Designing a minibinder against a Paracoccaceae head-tail joining protein

The target was a head-tail joining protein from Paracoccaceae, or possibly one domain of it.

Target sequence: MSVFSAAMDVIFTNPAMAVEAVWTSADEAQSRPVRLIWKRPDEELSFGQAQIVAETAVADIRVLDLASPRQGDRLAIGALLYEVIGDPRRDREGLIWTMDLTPL

Starting binder sequence: SLYELYSFSKRVGDEDIAVLILEDDDGNIYILRLIRDKSKPDNRVRVELKDKDGNVLRTFEREFSKDFRENFEQVSDEEADEIIEEYIKNR

Predicted structure:
């Protein structure tokens, strides 16, 4: 395990930095808990009616925790439900999936 | 010099939080967490500096030199290098 991977473990296991979510595949055949970094847009842009047309949120999930996320998958973060839009992207080291989310 | 490996920012209630992972020329890894309370009118930021294993190296407050009301993430990137270089110089 690289030193970089160890630092990522510290971040993703820290409840002050990462949150618990439930991932569900687009066909709803699979569902499981995952930990993610939730990069929510500016709170001023998330005012009620704007959630439907608001800027996309972004989530990072470790490849180790979710091997094959796809467009159309869903993430439930607390009371909020998101759909993955576009293809998830891997980082330079191949350790992190970054995915754009739209509220449902 | 320092190399940024990963970073993000987010808002939690009245707080802006930036987290950065940086590597120095010797390969040492630093996890820096910067917390600003938006409810206060000052430029003071709480700083938590940790090593690769999550051990706390330093915890302190720092007054950032720039007005970051609009650009907390960008200013946090600039201040991170100074914070870690000061740590390395003094230890």
């Amino acid at each position: 395990m690289s030193v970089f991977s160890a630092a990522m473990d510290v971040i993703f296991t820290n409840p002050a930095m990462a949150v618990e979510a439930v991932w569900t595949s687009a066909d709803e055949a699979q569902s499981r808990p995952v930990r993610l970094i939730w990069k929510r847009p500016d709170e001023e842009l998330s005012f009620g009616q704007a959630q439907i047309v608001a800027e996309t949120a972004v989530a990072d999930i470790r490849v180790l925790d979710l091997a094959s996320p796809r467009q159309g998958d869903r993430l439930a973060i607390g009371a909020l439900l998101y759909e993955v839009i576009g293809d998830p992207r891997r980082d330079r080291e191949g350790l992190i999936w970054t995915m754009d989310l739209t509220p449902l | 010099s320092l190399y940024e490996l990963y970073s993000f920012s987010k808002r939690v209630g009245d707080e802006d939080i930036a987290v950065l992972i940086l590597e120095d020329d010797d390969g040492n890894i630093y996890i820096l967490r910067l917390i600003r309370d938006k409810s206060k009118p000052d430029n003071r930021v709480r700083v938590e500096l940790k090593d690769k294993d999550g051990n706390v190296l330093r915890t302190f407050e720092r007054e950032f030199s720039k007005d970051f009301r609009e650009n907390f993430e960008q200013v946090s990137d600039e201040e991170a290098d100074e914070i870690i270089e000061e740590y390395i110089k003094n230890r």

All structures and binding outcomes described here were computed, not measured.

The first variant carried the binder mutations p.Leu5Ile, p.Phe8Ile, p.Lys52Val and p.Gly54Val. Leu5 had rested against target Phe4, Phe8 against target Ile11, Ile37 and Lys39, and Lys52 against target Val3, while Gly54 had grazed target Val10. Given these mutations, the variant was expected to fall short of the starting design in binding, and it was dropped. No reliable model of the complex emerged, though the smaller isoleucine may have left part of the phenyl ring's site empty.

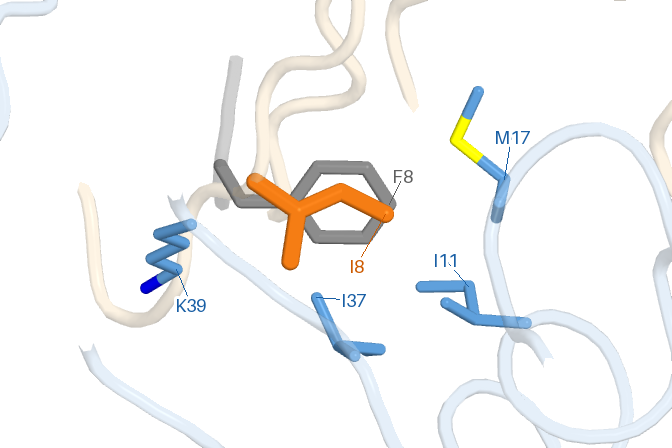
Binder p.Phe8Ile, with the old side chain gray, the new one orange, and target Ile11, Met17, Ile37 and Lys39 blue. Throughout, dashed lines are the polar contacts of just the one model drawn; some don't hold up in repeat predictions, and the text doesn't count them.

The next variant replaced four binder arginines through p.Arg33Asn, p.Arg36Tyr, p.Arg44Lys and p.Arg69Lys. Only Arg33, on the third strand, had reached the target, brushing its Ala16 and Met17. As modeled, the set appeared to enhance binding, and it became the best design so far. None of the new residues touched the target consistently, so the contacts did not explain the gain.

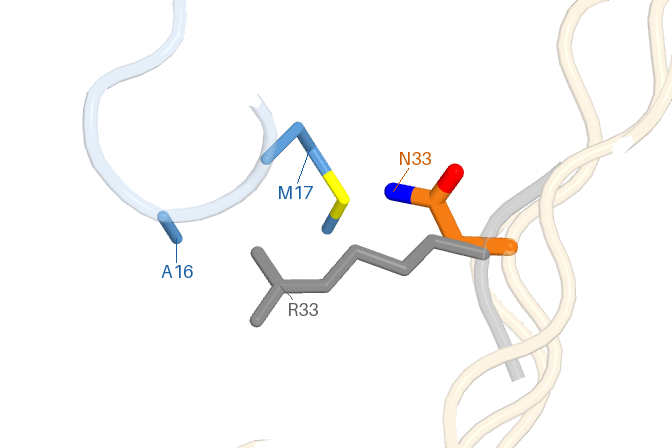
Binder p.Arg33Asn near target Ala16 and Met17.

The mutations p.Glu4Tyr, p.Val19Leu and p.Lys52Phe followed. Binder Glu4 had skimmed target Arg92, Val19 on the second strand had packed against target Met17, and Lys52 had met target Val3. In sum, the prediction was a large setback. The binder could not be placed with confidence. Crowding by the larger side chains was plausible, but no single mutation could be blamed.

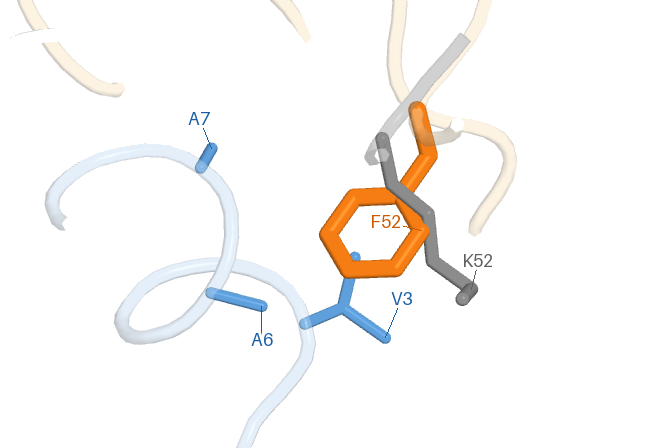
Binder p.Lys52Phe near target Val3, Ala6 and Ala7.

Two binder loop positions changed in p.Lys38Arg and p.Gly54Leu. Lys38 had made no lasting target contact, and Gly54 had lightly touched target Val10. The variant was expected to bind less well than the best design so far. Its bound arrangement was uncertain, but glycine permits backbone angles that leucine disfavors, and the loop may have needed them.

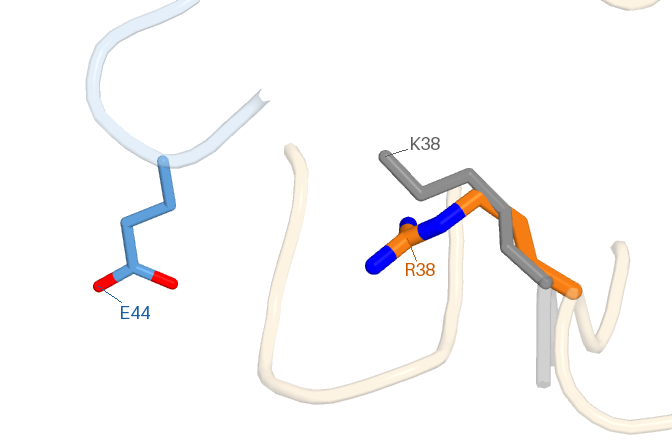
Binder p.Lys38Arg shown with target Glu44.

Another variant combined p.Ile29Val, p.Lys38Val and p.Lys52Ala. Binder Ile29, on the third strand, and Lys52, in a loop, had both leaned on target Val3, whereas Lys38 had no regular partner. The modeled changes appeared to strengthen binding and were carried forward. Val29 still met target Val3, and the backbone of Ala52 formed a hydrogen bond with that of target Ala7. The shorter side chains probably let the loop draw closer to the target helix.

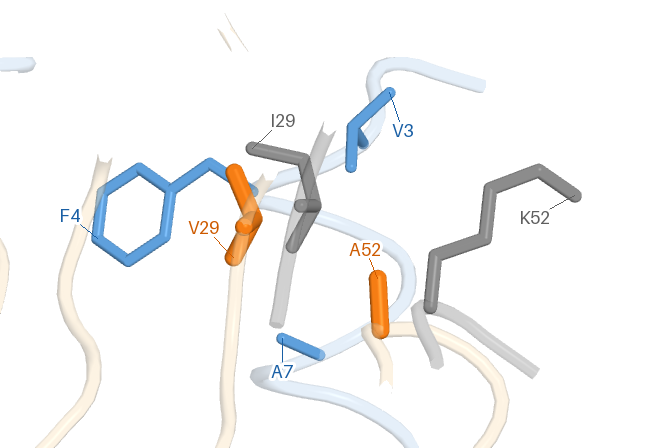
Binder p.Lys52Ala and p.Ile29Val near target Val3, Phe4 and Ala7.

Next, p.Phe8Ile was paired with p.Ala52Leu. Binder Phe8, on the first strand, had by then been lying against target Ile11, Met17 and Ile37, and Ala52 had held the backbone bond to target Ala7. The computed result was a severe setback. No dependable complex was obtained. A cavity at position 8, excess bulk at position 52, or both could have been responsible.

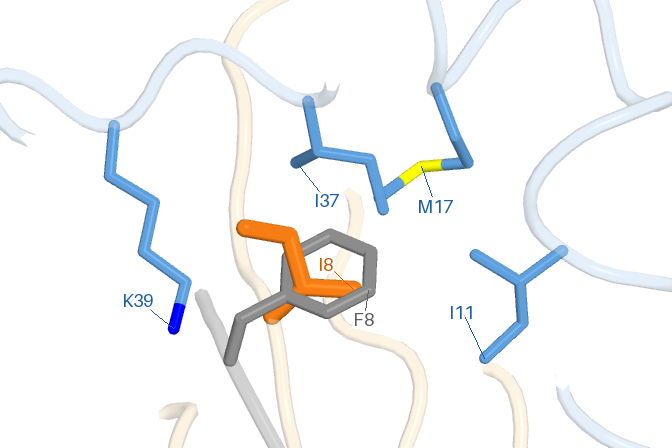
Binder p.Phe8Ile among target Ile11, Met17, Ile37 and Lys39.

The mutations p.Asp16Ile, on the binder's second strand, and p.Val38Asn, in a loop, replaced residues without persistent target contacts. This variant was expected to roughly equal the best design so far in binding, and it was not adopted. Neither new residue engaged the target, which may explain why changes in charge and polarity mattered so little.

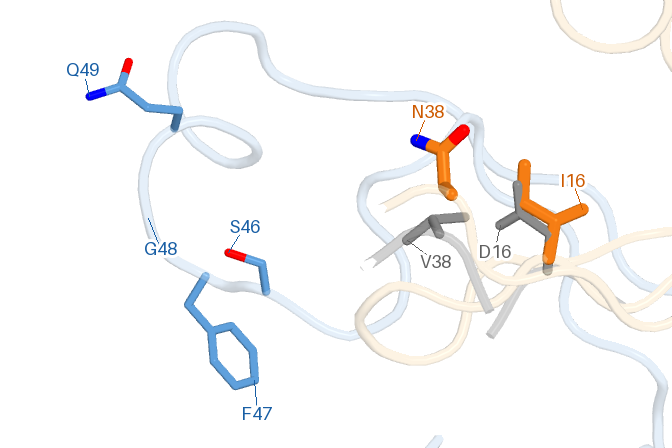
Binder p.Asp16Ile and p.Val38Asn shown with target Ser46, Phe47, Gly48 and Gln49.

A further variant joined p.Ile21Gln to p.Lys69Arg. Binder Ile21, on the second strand, had nestled against target Phe4, Ala7 and Met8, while Lys69 had no stable contact. In the model, the pair appeared to impair binding. Gln21 kept target Ala7 and hydrogen-bonded to the backbone of target Phe4, but no longer packed against that residue or Met8. Binder Tyr6 left target Phe4 for Ile11 and Phe12, and binder Glu23 met Phe4 instead. A polar amide was probably a poor substitute for hydrocarbon on this nonpolar helix face.

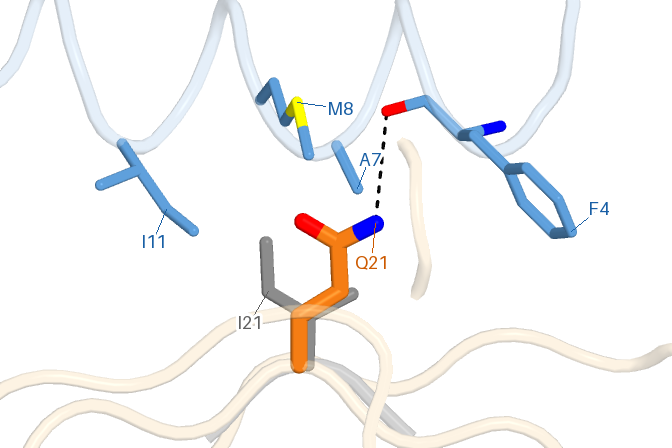
Binder p.Ile21Gln near target Phe4, Ala7, Met8 and Ile11.

Four starting residues returned with p.Val29Ile, p.Tyr36Arg, p.Ala52Lys and p.Lys69Arg. Binder Val29 had touched target Val3 and Ala52 had bonded to target Ala7, while the other two had no steady partners. Overall, this was a predicted setback. Ile29 and Lys52 both rested on target Val3, but the backbone hydrogen bond was gone, and its loss seemed the likeliest cause.

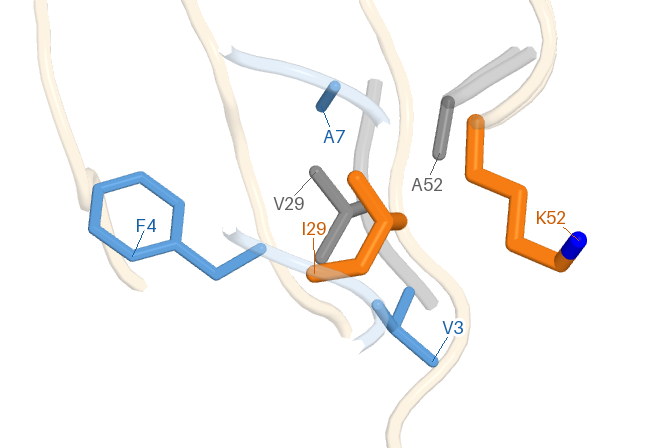
Binder p.Ala52Lys and p.Val29Ile near target Val3, Phe4 and Ala7.

The following variant carried p.Phe8Leu and p.Ile17Val. Binder Phe8 had spanned target Ile11, Met17 and Ile37, whereas Ile17 had not regularly reached the target. With these mutations, binding was expected to fall below that of the best design so far. Leu8 retained target Met17 and Ile37 but lost Ile11, and Val17 picked up target Met17. Leucine, though hydrophobic, apparently lacked the ring's reach.

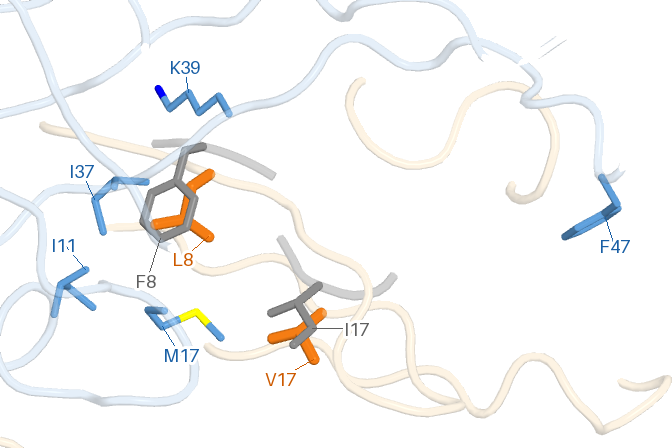
Binder p.Phe8Leu and p.Ile17Val shown with target Ile11, Met17, Ile37, Lys39 and Phe47.

Then came p.Tyr36Ser and p.Lys69Asn, at binder strand and loop positions that had made no sustained target contact. As modeled, they appeared to leave binding essentially unaffected, and they were not kept. The new residues also stayed off the target, suggesting that neither the ring at 36 nor the charge at 69 was essential.

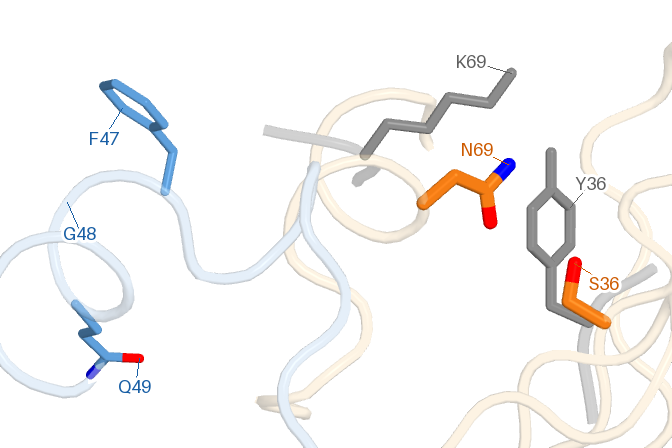
Binder p.Tyr36Ser and p.Lys69Asn shown with target Phe47, Gly48 and Gln49.

The mutation p.Ile17Val was tried again, now with p.Ala52Phe. Binder Ile17 had lacked a consistent partner, and Ala52 had bonded to the backbone of target Ala7. The prediction amounted to a major setback. There was no trustworthy bound structure to inspect, but a phenyl ring at position 52 may have held the loop away from the target helix.

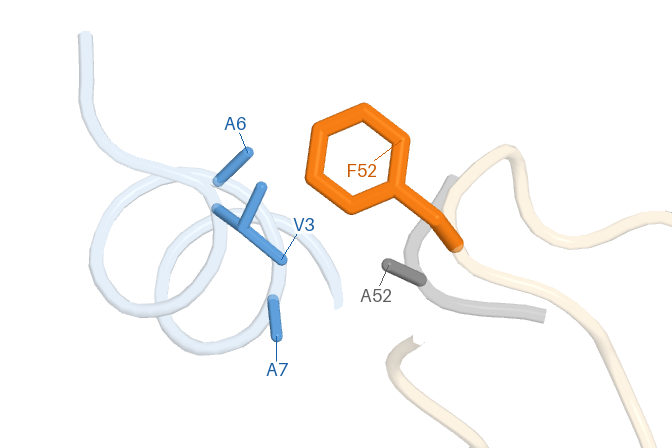
Binder p.Ala52Phe near target Val3, Ala6 and Ala7.

Another variant brought together p.Ile31Trp, p.Tyr36Pro, p.Ala52Leu and p.Phe72Val. Binder Ile31, on the third strand, had packed against target Ala7 and Val10, and Ala52 had bonded to target Ala7. Tyr36 and Phe72 had no lasting target contacts. The variant was expected to bind far less well than the best design so far. Trp31 met target Val10 and Ile11, Pro36 met target Phe47, and Leu52 touched target Ala7 without the hydrogen bond. Binder Lys10 gained target Met17, but binder Val19 lost target Ile11 and binder Ile21 lost target Ala7. Added bulk may have displaced the target helix, although proline in a strand or a smaller residue in the binder's own helix could also have disturbed the fold.

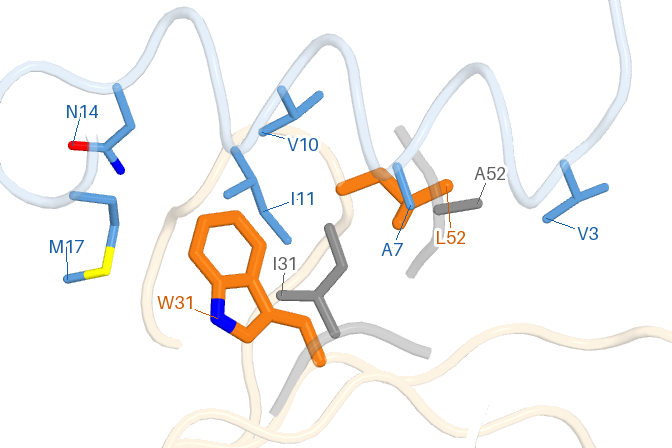
Binder p.Ile31Trp and p.Ala52Leu near target Val3, Ala7, Val10 and Ile11.

The mutations p.Ser9Thr and p.Ala18Arg altered the binder's first and second strands at positions with no steady hold on the target. In the model they appeared to enhance binding, and both were retained. Neither new residue engaged the target, but binder Lys10 gained packing against target Met17. The effect was perhaps indirect, since both replacements generally suit strands better than their predecessors.

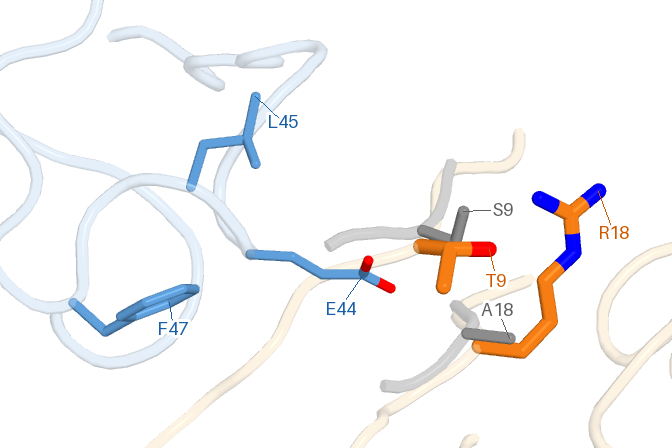
Binder p.Ser9Thr and p.Ala18Arg shown with target Glu44, Leu45 and Phe47.

Three binder strands changed with p.Phe8Val, p.Val19Gln and p.Val29Glu. Phe8 had covered target Ile11, Met17 and Ile37, Val19 had touched target Ile11 and Met17, and Val29 had met target Val3. Taken together, the mutations were a predicted setback. Val8 exchanged target Ile11 for Lys39, Gln19 kept the same partners, and Glu29 left target Val3 to touch Ala7 and hydrogen-bond to Ser5. Binder Tyr3 and Tyr6 gained contacts, but binder Leu5, Tyr6 and Ile21 all lost target Phe4. The new interactions probably did not repay the lost nonpolar packing.

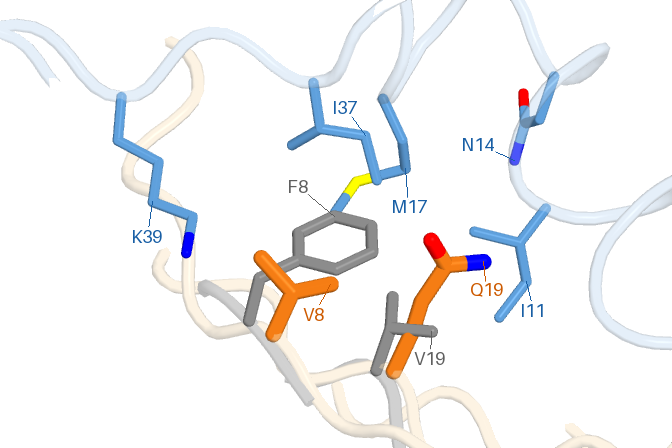
Binder p.Phe8Val and p.Val19Gln near target Ile11, Asn14, Met17, Ile37 and Lys39.

The mutations p.Asp16Val and p.Leu20Phe both lay on the binder's second strand, where neither old residue had regularly contacted the target. Given this pair, the variant was expected to surpass the best design so far in binding, and it was adopted. The new side chains also stayed off the target, but binder Ile21 added target Ile11 to its partners. The pair may have steadied or adjusted the strand, though their separate roles were unresolved.

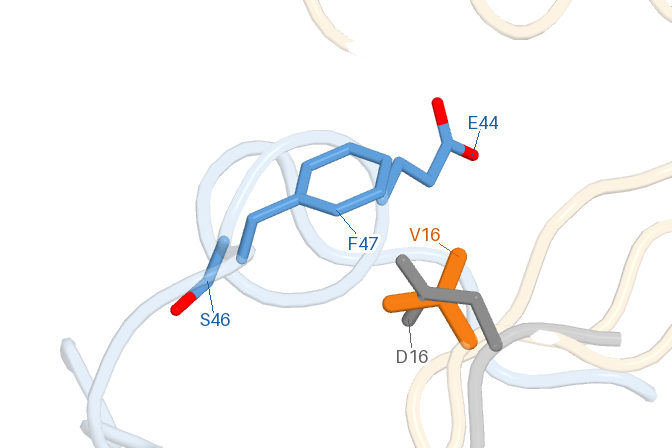
Binder p.Asp16Val shown with target Glu44, Ser46 and Phe47.

That variant was the best overall, with a confidently modeled interface and far better predicted binding than the start. It carried p.Ser9Thr, p.Asp16Val, p.Ala18Arg, p.Leu20Phe, p.Ile29Val, p.Arg33Asn, p.Arg36Tyr, p.Lys38Val, p.Arg44Lys, p.Lys52Ala and p.Arg69Lys.

Final binder sequence: SLYELYSFTKRVGDEVIRVFILEDDDGNVYILNLIYDVSKPDNKVRVELKDADGNVLRTFEREFSKDFKENFEQVSDEEADEIIEEYIKNR

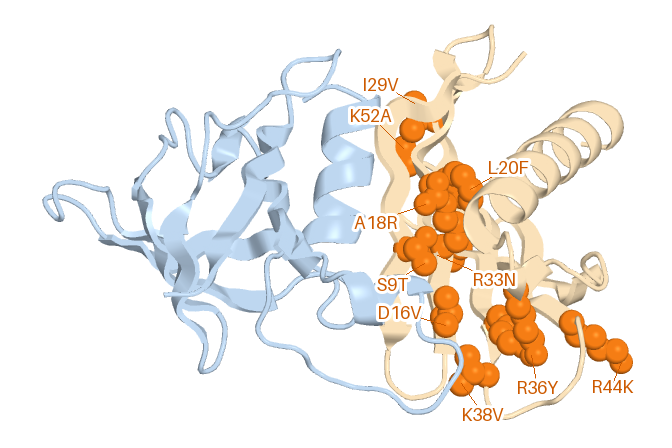
The final complex, with the target pale blue, the binder pale orange, and side chains that differ from the start as orange spheres.

The predictions favored a binder sheet presenting a nonpolar face to the target helix from Val3 to Phe12 and to target Met17 and Ile37. Binder Phe8 bridged these regions, supported by aliphatic Leu5, Ile17, Val19, Ile21, Val29 and Ile31. Binder Tyr6 combined nonpolar packing with a hydrogen bond to target Asp60, Tyr3 bonded to target Arg92, and Lys10 bonded to the backbone of target Trp38, though these three were never varied. Alanine was favored at binder position 52, where it allowed a backbone hydrogen bond to target Ala7, and several gains came from positions without direct target contact.

The predictions disfavored variants with smaller aliphatic residues at binder position 8, larger residues at 31, 52 or 54, or polar residues at 19, 21 or 29. Each was tried only alongside other mutations, so the best-supported preferences were those that recurred: a phenyl ring at position 8 and a small side chain at position 52.